Biochemist: The target is a protein-glutamate methylesterase from Fundidesulfovibrio: MTARRYPPILAVGASTGGPKAVADLLAGLPAGFPGAVLVAQHLDDAFSDNLADWLGLQSGLPVTLAREGDRLLPGRVYVARGGHHLVVNAVNTLSYSDEPAACAYRPCIDALFESLAASALRPGVAVLLTGMGADGAKGLLALRGKGWLTIAQDRASSTVYGMPKAARDLGAASLVLPLSAIAAQAAKHLPRT

The starting nanobody, numbered sequentially along its chain, is: QVQLQESGGGLVQPGGSLRLSCIASGRTLIDFSIGWFRQVPGKERTFVSGISWFSDKTYYVNSVKGRFTISRDRAKNTVYLQMNSLKPEDTAVYYCAAYDFPSDESYWGQGTQVTVSS

Structure prediction before any mutation:
């Protein structure tokens, strides 16, 4: 059995207008994309299982609803279940947390991004897409401080230019890109194996 | 625009059965999730069951598993909720709801009353 290797990580946060934005991003990823993709979409818990199924029909990559203890595998997309916060834990698997209890959103995008910033995983790519409010901006800043490539969706392509604007204004985004350019930039940045 | 029309509610004894229907009109249902929520007066609406229009997958809250069955008829644009072994705690207004993933839009019916009492 060989030593454990972790794939490069593409982390994606979205809210209002997010399902289509995430679908378009996933559809733009190249064949043989080496990364594990983590998706935190603000969506009612009643629809989160359906979101994973729907994204699977839109993507060339396998998409599943993330489960407690899931390993990070190359070329796989993990969608956060609603009602909880998806995080990467100390042993670099996926788990759910109810902290922070005060966050208005479950999944909270900041919780996912901050867990990645605190992890021993190699810096990857993090993307904050269309949405109302500011969730994800602080976490994106933390990731930038850890050497991640951080991308905010631009105004012109955003359904709601809230979260990506908050990230830009906070200095969290290394790049501000139209949605159509994000997948190619993420793939270019992440190493092939 | 999607319009949802519920029917099939009523008064039933404990242990009885009802079948709710939700007819959707206005648009072709392709990328929708459609399901049922219920609301007791003074409480928030809560999820009951859902079905994916783009797949065969169905979803249930734990308290109704084994008693309720959701199904669809694509030709009639209709979703059904077969409710068996009804209990007094199932008493609520049942709402049909649809969610369109590409547009991030939600649609709601007017509700249908289900009352389970002796």
């Amino acid at each position: 059995m060989t030593a454990r290797r972790y794939p490069p990580i593409l982390a994606v946060g979205a809210s209002t207008g997010g399902p289509k934005a995430v679908a378009d991003l996933l559809a733009g990823l190249p064949a043989g994309f080496p990364g594990a993709v983590l998706v935190a979409q603000h969506l009612d818990d009643a629809f989160s299982d359906n979101l994973a199924d729907w994204l699977g029909l839109q993507s060339g990559l396998p998409v599943t609803l993330a489960r407690e203890g899931d390993r990070l595998l190359p070329g796989r997309v993990y969608v956060a279940r609603g009602g909880h916060h998806l995080v990467v834990n100390a042993v670099n698997t996926l788990s759910y947390s109810d902290e922070p209890a005060a966050c208005a959103y479950r999944p909270c995008i900041d919780a996912l991004f901050e867990s990645l910033a605190a992890s021993a995983l190699r810096p990857g790519v993090a993307v904050l897409l269309t949405g109302m409010g500011a969730d994800g901006a602080k976490g994106l800043l933390a990731l930038r401080g850890k050497g991640w490539l951080t991308i905010a969706q631009d105004r012109a392509s955003s359904t709601v230019y809230g979260m990506p604007k908050a990230a830009r204004d906070l200095g969290a985004a290394s790049l501000v890109l139209p949605l159509s350019a994000i997948a190619a930039q993420a793939a270019k940045h992440l190493p092939r194996t | 625009q999607v319009q949802l029309q519920e029917s099939g509610g009523g008064l039933v004894q404990p242990g009885g059965s009802l079948r709710l229907s939700c007819i959707a009109s206005g648009r072709t249902l392709i990328d929708f999730s459609i399901g049922w929520f219920r609301q007791v007066p003074g409480k928030e609406r809560t999820f009951v069951s859902g079905i994916s229009w783009f797949s065969d997958k169905t979803y249930y809250v734990n308290s109704v598993k084994g008693r309720f069955t959701i199904s669809r008829d694509r030709a009639k644009n209709t979703v059904y909720l077969q409710m068996n072994s009804l209990k007094p705690e199932d008493t609520a207004v049942y709402y049909c709801a649809a969610y369109d993933f590409p547009s991030d839009e939600s649609y709601w019916g007017q509700g249908t009353q289900v009352t389970v009492s002796s």

Structural biologist: All structures and binding effects here are computed, not measured.

Biochemist: Does binding get worse or better with the binder's Y99->F?

Structural biologist: Much worse, the prediction says. Both rings at this CDR3 position rest against the target's L43 and F47, so the contacts don't explain the drop. The missing hydroxyl suggests that a polar tip matters here.

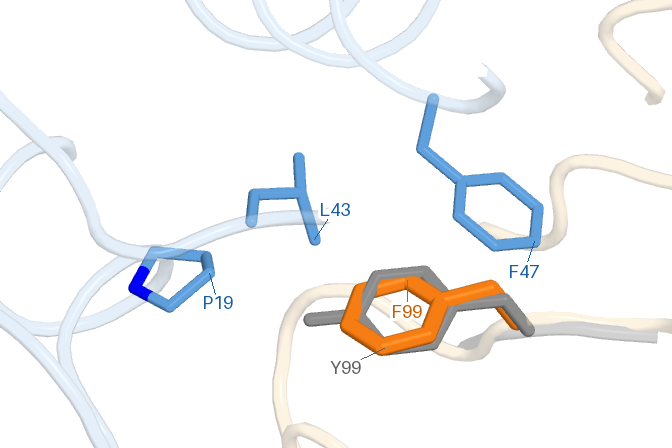
Y99->F beside the target's P19, L43 and F47, with the old side chain gray, the new one orange and target residues blue. Each close-up shows one of several predicted models, with close polar atoms joined by dashes; the text follows the consensus of the predictions, so the two can differ.

Biochemist: Does combining Y59->R, Y99->F and D104->K favour binding or disfavour it?

Structural biologist: It strongly disfavours predicted binding, and no reliable pose emerges. Originally, Y59 in CDR2 hydrogen-bonds to the target's D53, and D104 in CDR3 to the target's G17 backbone. Y99->F is damaging alone, so the other changes can't be judged.

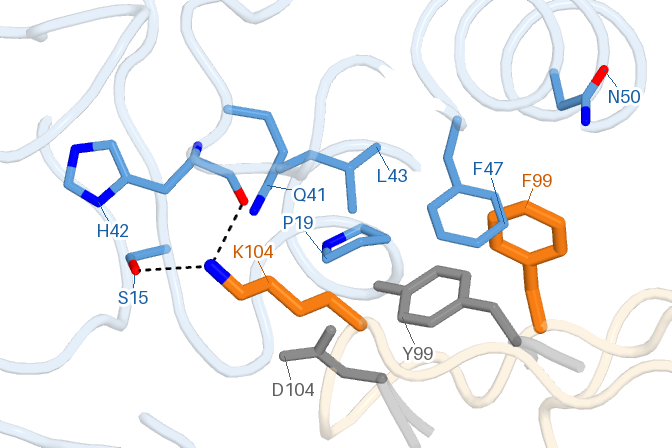
D104->K and Y99->F near the target's S15, P19, L43 and F47.

Biochemist: Are D31->G, S33->A and K57->S together expected to increase affinity?

Structural biologist: No, a decrease is expected. In CDR1, glycine gives up D31's hydrogen bond and packing with the target's W54, while alanine loses S33's hydrogen bond to the target's N50. In CDR2, K57's salt bridge to the target's D53 becomes a hydrogen bond. Any of these losses could contribute.

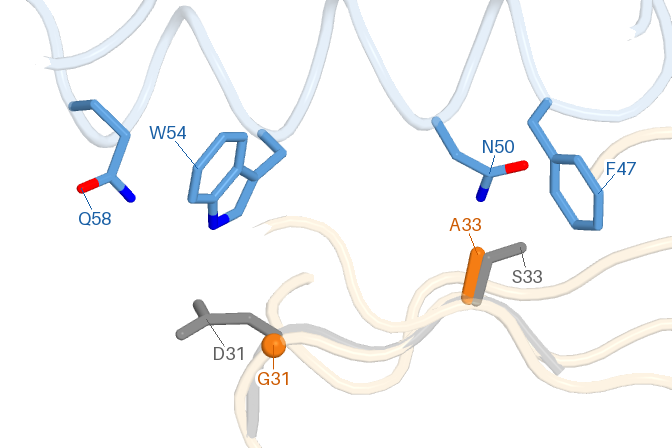
S33->A and D31->G with the target's F47, N50 and W54.

Biochemist: Does Y99->K improve affinity?

Structural biologist: Yes, predicted affinity improves, and this variant becomes the reference. Lysine still lies against the target's L43 and F47, and the binder's D104 gains packing against the target's G17. Like tyrosine, and unlike phenylalanine, lysine has a greasy body with a polar end, which may be what this site suits.

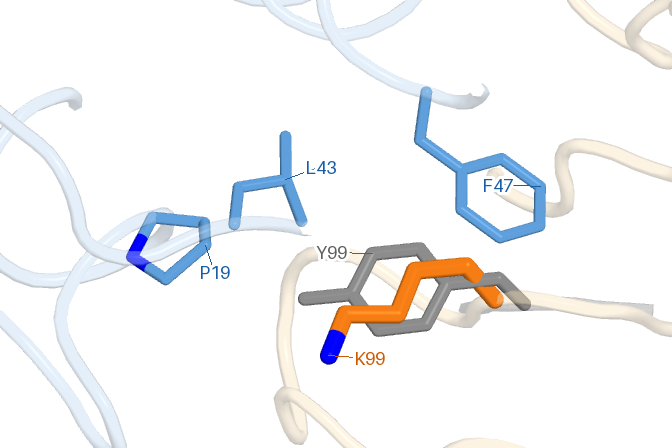
Y99->K beside the target's P19, L43 and F47.

Biochemist: Is the P102->A variant a weaker or stronger partner?

Structural biologist: Stronger, by prediction, so it joins K99 in the reference. Proline sits against the target's W54, whereas alanine only grazes that residue and the target's K20. Less contact doesn't explain a gain; perhaps CDR3 settles more comfortably without proline's backbone constraint.

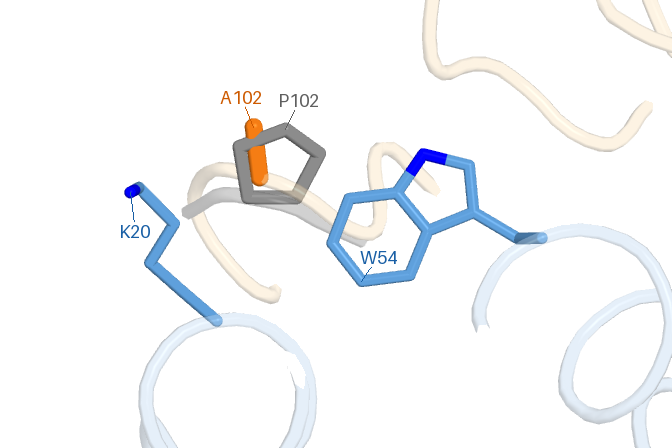
P102->A near the target's K20 and W54.

Biochemist: Is binding worse or better with S33->L, K99->I and D104->Y?

Structural biologist: Far worse in the prediction, with no dependable placement of the binder. The variant adds bulk beside the target's F47 and N50, removes the polar end at binder position 99, and replaces the aspartate bonded to the target's G17 backbone. Their effects can't be separated.

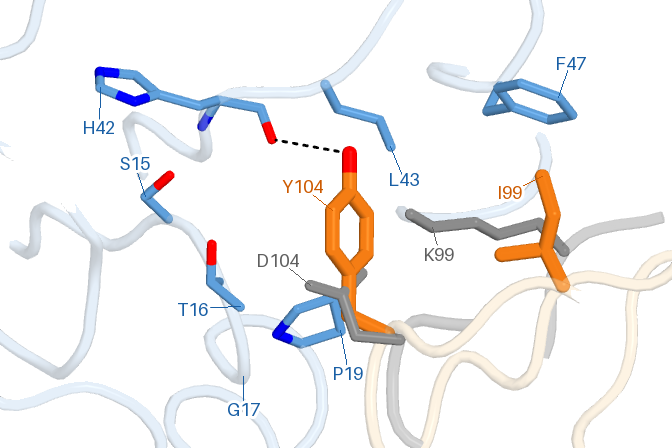
D104->Y and K99->I near the target's T16, G17, L43 and F47.

Biochemist: Does S106->T favour binding or disfavour it?

Structural biologist: Neither, the modelling suggests, so the reference keeps serine. Neither side chain makes lasting contact with the target from this CDR3 position, and an extra methyl seems harmless.

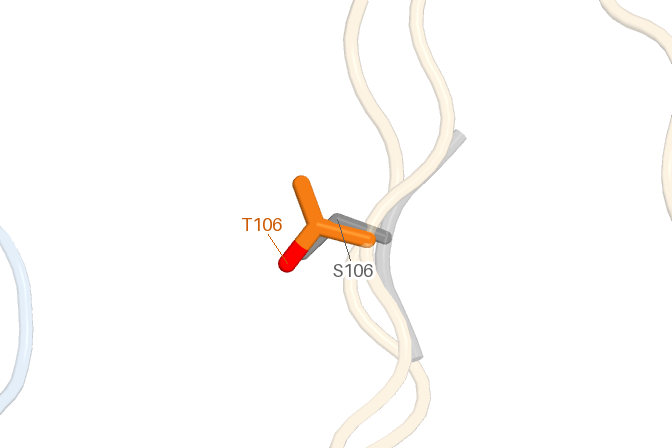
S106->T, with no target residue close enough to draw.

Biochemist: Should S103->I increase affinity?

Structural biologist: No, a large decrease is expected. Neither residue steadily touches the target, so direct contacts offer no explanation. A branched, hydrophobic side chain might disturb CDR3 between the binder's F101 and D104, both of which do touch it.

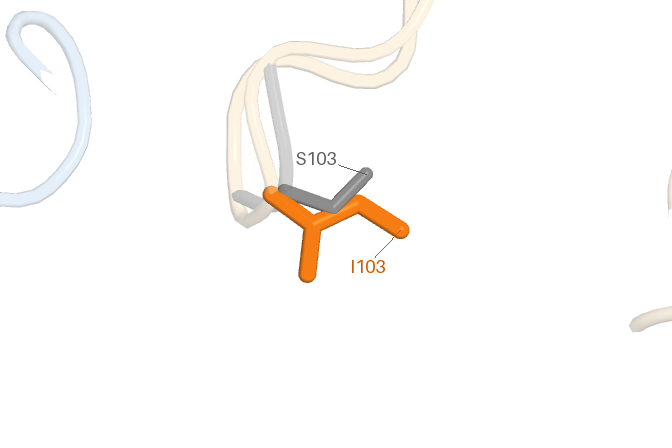
S103->I, with no target residue within drawing range.

Biochemist: Do S33->N, Y59->K and K99->I improve affinity?

Structural biologist: No, computed affinity drops sharply. N33 still hydrogen-bonds to the target's N50 but leaves the target's F47, which I99 continues to touch. K59 trades tyrosine's contacts with the target's D49, N50 and D53 for a salt bridge to its D45, and comes near its like-charged R81. The binder's D31 also loses the target's W54. A new salt bridge evidently doesn't guarantee a gain.

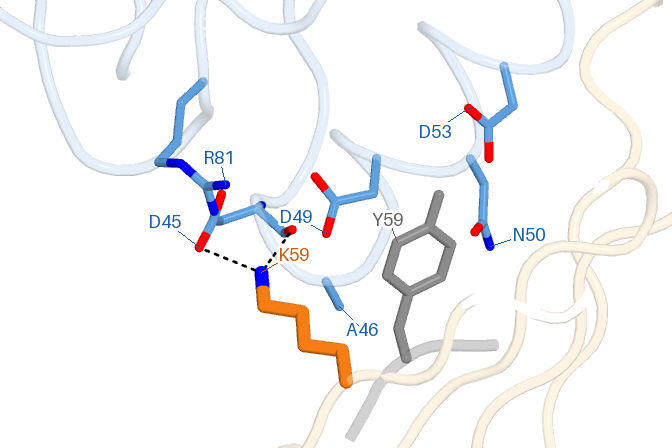
Y59->K among the target's D45, D49, N50, D53 and R81.

Biochemist: Is the F54->Y variant a weaker or stronger partner?

Structural biologist: Weaker, according to the prediction. The CDR2 phenylalanine covers the target's helical residues N50, D53, W54 and L57. Tyrosine swaps the N50 packing for a hydrogen bond to its backbone. Meanwhile the binder's D31 stops packing on the target's W54, and its Y59 loses the bond to the target's D53. The hydroxyl may shift a well-seated ring and its neighbours.

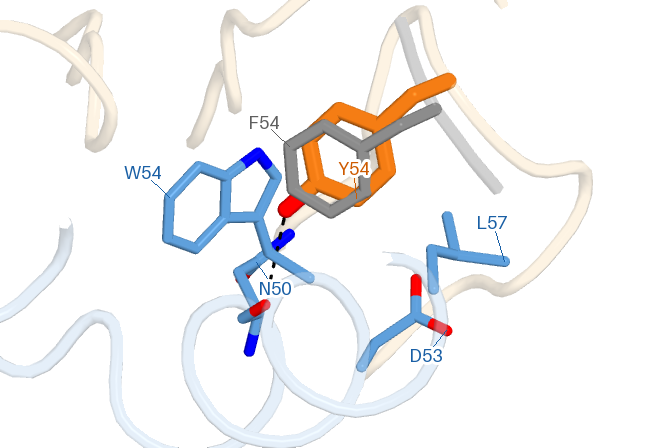
F54->Y against the target's N50, D53, W54 and L57.

Biochemist: Does binding get worse or better with S52->D?

Structural biologist: Much worse, as modelled, and the pose becomes uncertain. This CDR2 serine just brushes the target's N50. Aspartate would bring extra bulk and negative charge near the target's D53, plausibly causing crowding or repulsion.

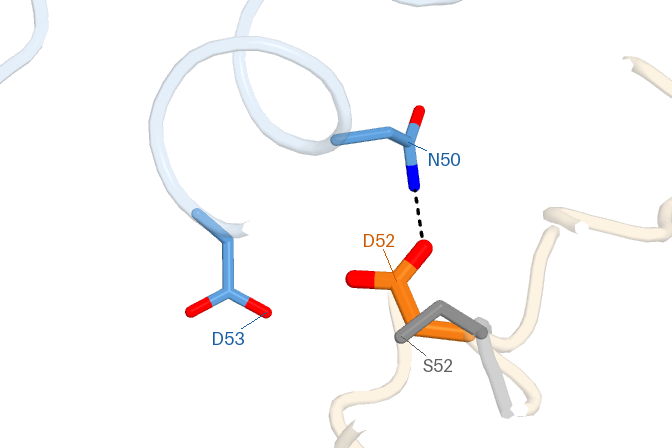
S52->D near the target's N50 and D53.

Biochemist: Does D104->E favour binding or disfavour it?

Structural biologist: It heavily disfavours predicted binding. Glutamate keeps the bond to the target's G17 backbone and adds packing on its T16. Elsewhere, despite new hydrogen bonds from CDR2, the binder's D31 loses the target's W54 and the binder's F54 loses the target's N50. I infer that the longer side chain holds the loop at the cost of displacing the binder.

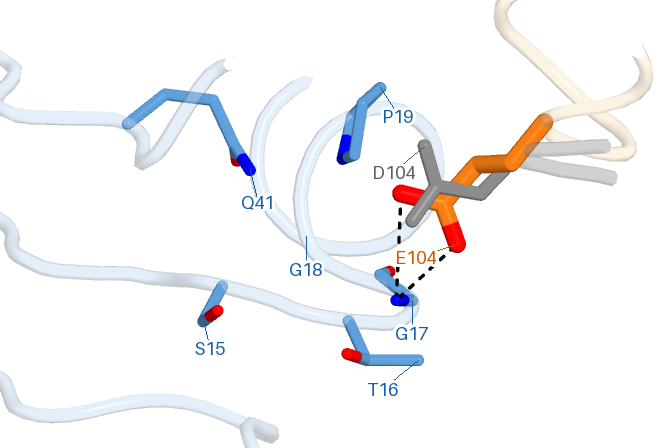
D104->E beside the target's T16, G17 and P19.

Biochemist: Are I30->K, S33->A and D56->P expected to increase affinity?

Structural biologist: Yes, an increase is expected, and all three enter the reference. A33 stays against the target's F47 and N50 without serine's hydrogen bond, so that bond looks dispensable. Binder positions 30 and 56 make no steady target contact before or after. The contacts don't account for the gain, and no single change can take credit.

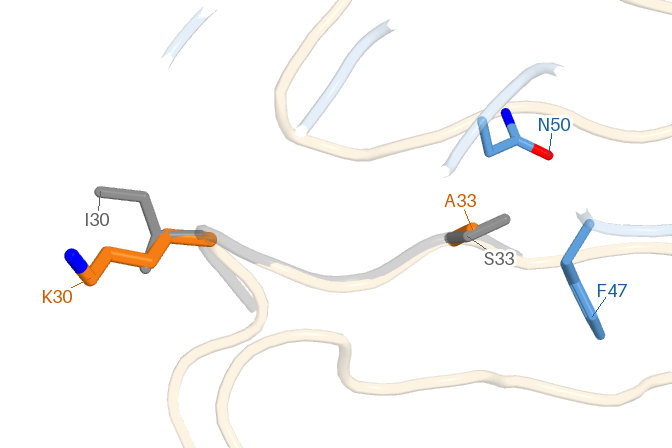
S33->A and I30->K, with the target's F47 and N50.

Biochemist: Does D31->L improve affinity?

Structural biologist: No, predicted affinity falls. Aspartate both packs against the target's W54 and hydrogen-bonds to it, while leucine does neither. As with the earlier glycine, nothing replaces that polar anchor, which probably contributes to the loss.

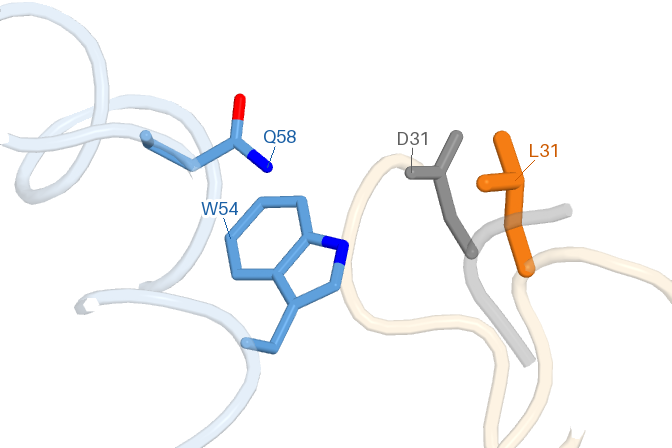
D31->L near the target's W54 and Q58.

Biochemist: Do I34->Y, S52->F and K57->R make a weaker or stronger partner?

Structural biologist: A much weaker one, computationally. Binder position 34 still only skims the target's F47, and arginine preserves the salt bridge to the target's D53. F52 reaches the target's W54 and L57, while the binder's F54 loses the target's N50, D53 and W54. The two rings may compete for one surface, though that change isn't isolated.

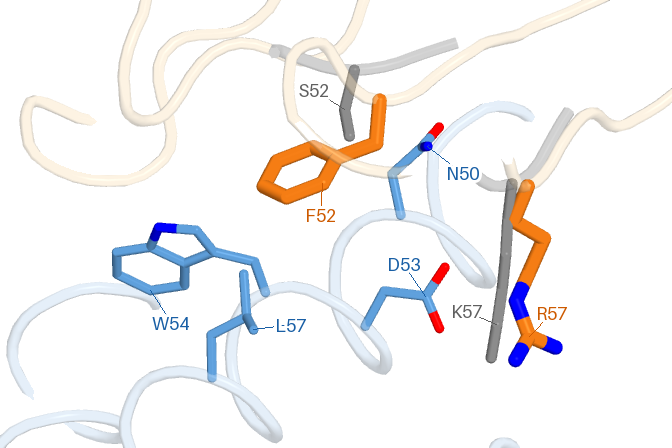
S52->F and K57->R beside the target's N50, D53, W54 and L57.

Biochemist: Is binding worse or better with I34->L, F54->D and F101->Y?

Structural biologist: Worse, the prediction indicates. L34 remains marginal, and D54 retains only a light touch on the target's W54 and L57. Y101 keeps most of phenylalanine's packing and bonds to the backbone of the target's F47 and L51, but loses its L43. Removing the CDR2 ring is a plausible cause, though the three changes are confounded.

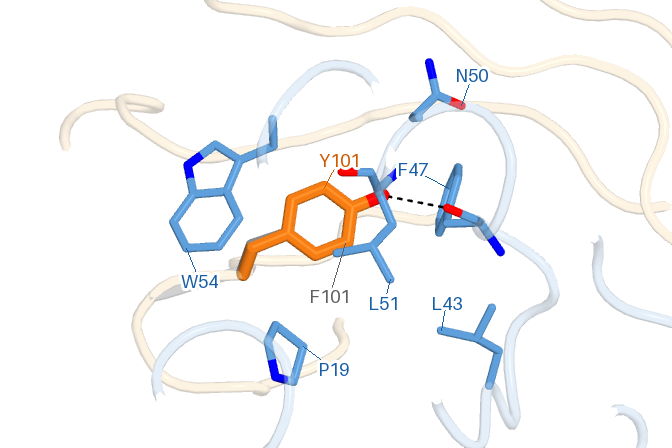
F101->Y among the target's P19, L43, F47, N50, L51 and W54.

Biochemist: Does G35->S favour binding or disfavour it?

Structural biologist: Neither, by the computation, so glycine stays. It hardly reaches the target's F47, whereas serine packs there and bonds to the target's A46 backbone. However, the binder's framework F37 loses its own contact with the target's F47, so the effects may cancel.

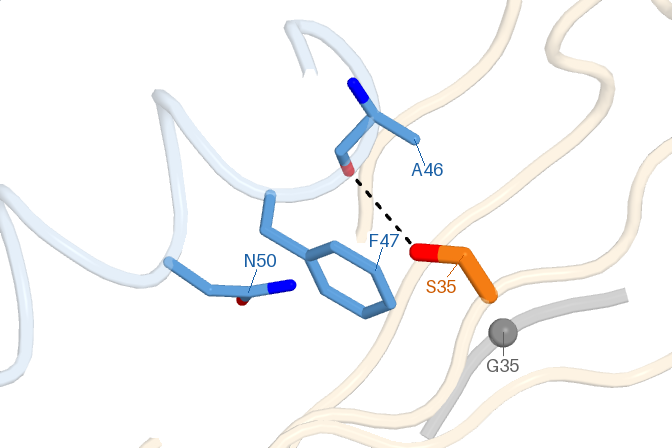
G35->S beside the target's A46, F47 and N50.

Biochemist: Is F101->N expected to increase affinity?

Structural biologist: No, a steep decrease is expected. Phenylalanine nestles among the target's P19, L43, N50, L51 and W54. Asparagine keeps only the W54 packing and a hydrogen bond to N50, probably leaving this largely hydrophobic pocket underfilled.

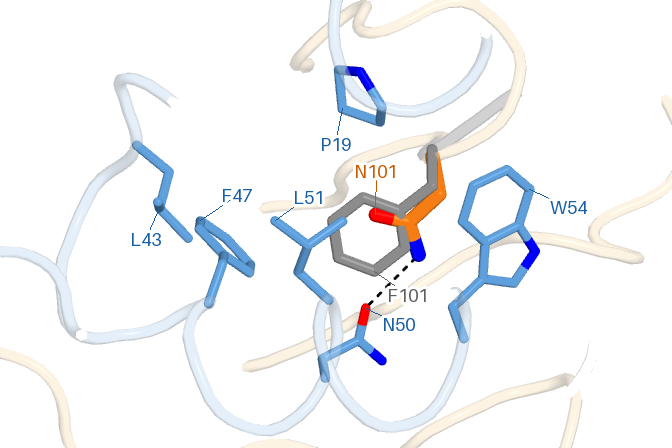
F101->N among the target's P19, L43, N50, L51 and W54.

Biochemist: Which design is best overall?

Structural biologist: The reference carrying I30->K, S33->A, D56->P, Y99->K and P102->A. It is predicted to bind far better than the start, with a confidently modelled interface.

Its sequence is: QVQLQESGGGLVQPGGSLRLSCIASGRTLKDFAIGWFRQVPGKERTFVSGISWFSPKTYYVNSVKGRFTISRDRAKNTVYLQMNSLKPEDTAVYYCAAKDFASDESYWGQGTQVTVSS

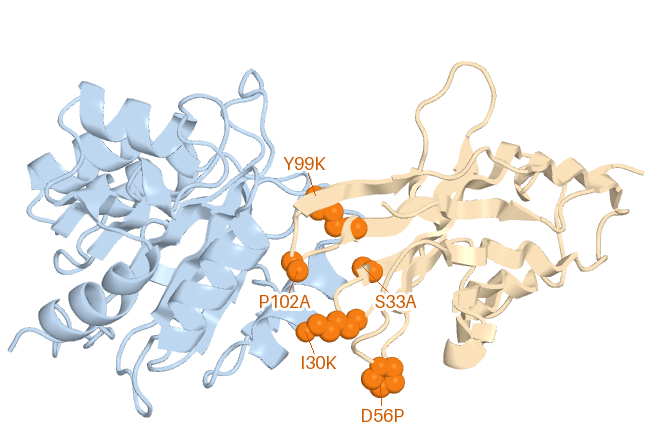
The whole final complex, with the target pale blue, the binder pale orange and side chains that differ from the start as orange spheres.

Biochemist: What does this target want from a binder?

Structural biologist: The predictions favour aromatic rings at two binder positions: F101 in the pocket bounded by the target's P19, L43, L51 and W54, and F54 across the target's helix from N50 to L57. The target's A46 and F47 meet the binder's framework F37, with the binder's own F47 also touching A46. At binder position 99, beside the target's L43 and F47, lysine's long chain and polar tip do best.

Around that core, the favoured design has short aspartates at 31 and 104, holding the target's W54 and G17 backbone, while its K57 and Y59 engage the target's D53. Small side chains suit binder positions 33, 52, 102 and 103.

The predictions argue against a purely hydrophobic residue at 99, a small polar one at 101, a hydroxyl on the ring at 54, acid or bulk at 52, isoleucine at 103, and lengthening D104. Extra hydrogen bonds alone are a poor guide here, since they repeatedly appear in variants that lose existing packing and fare no better.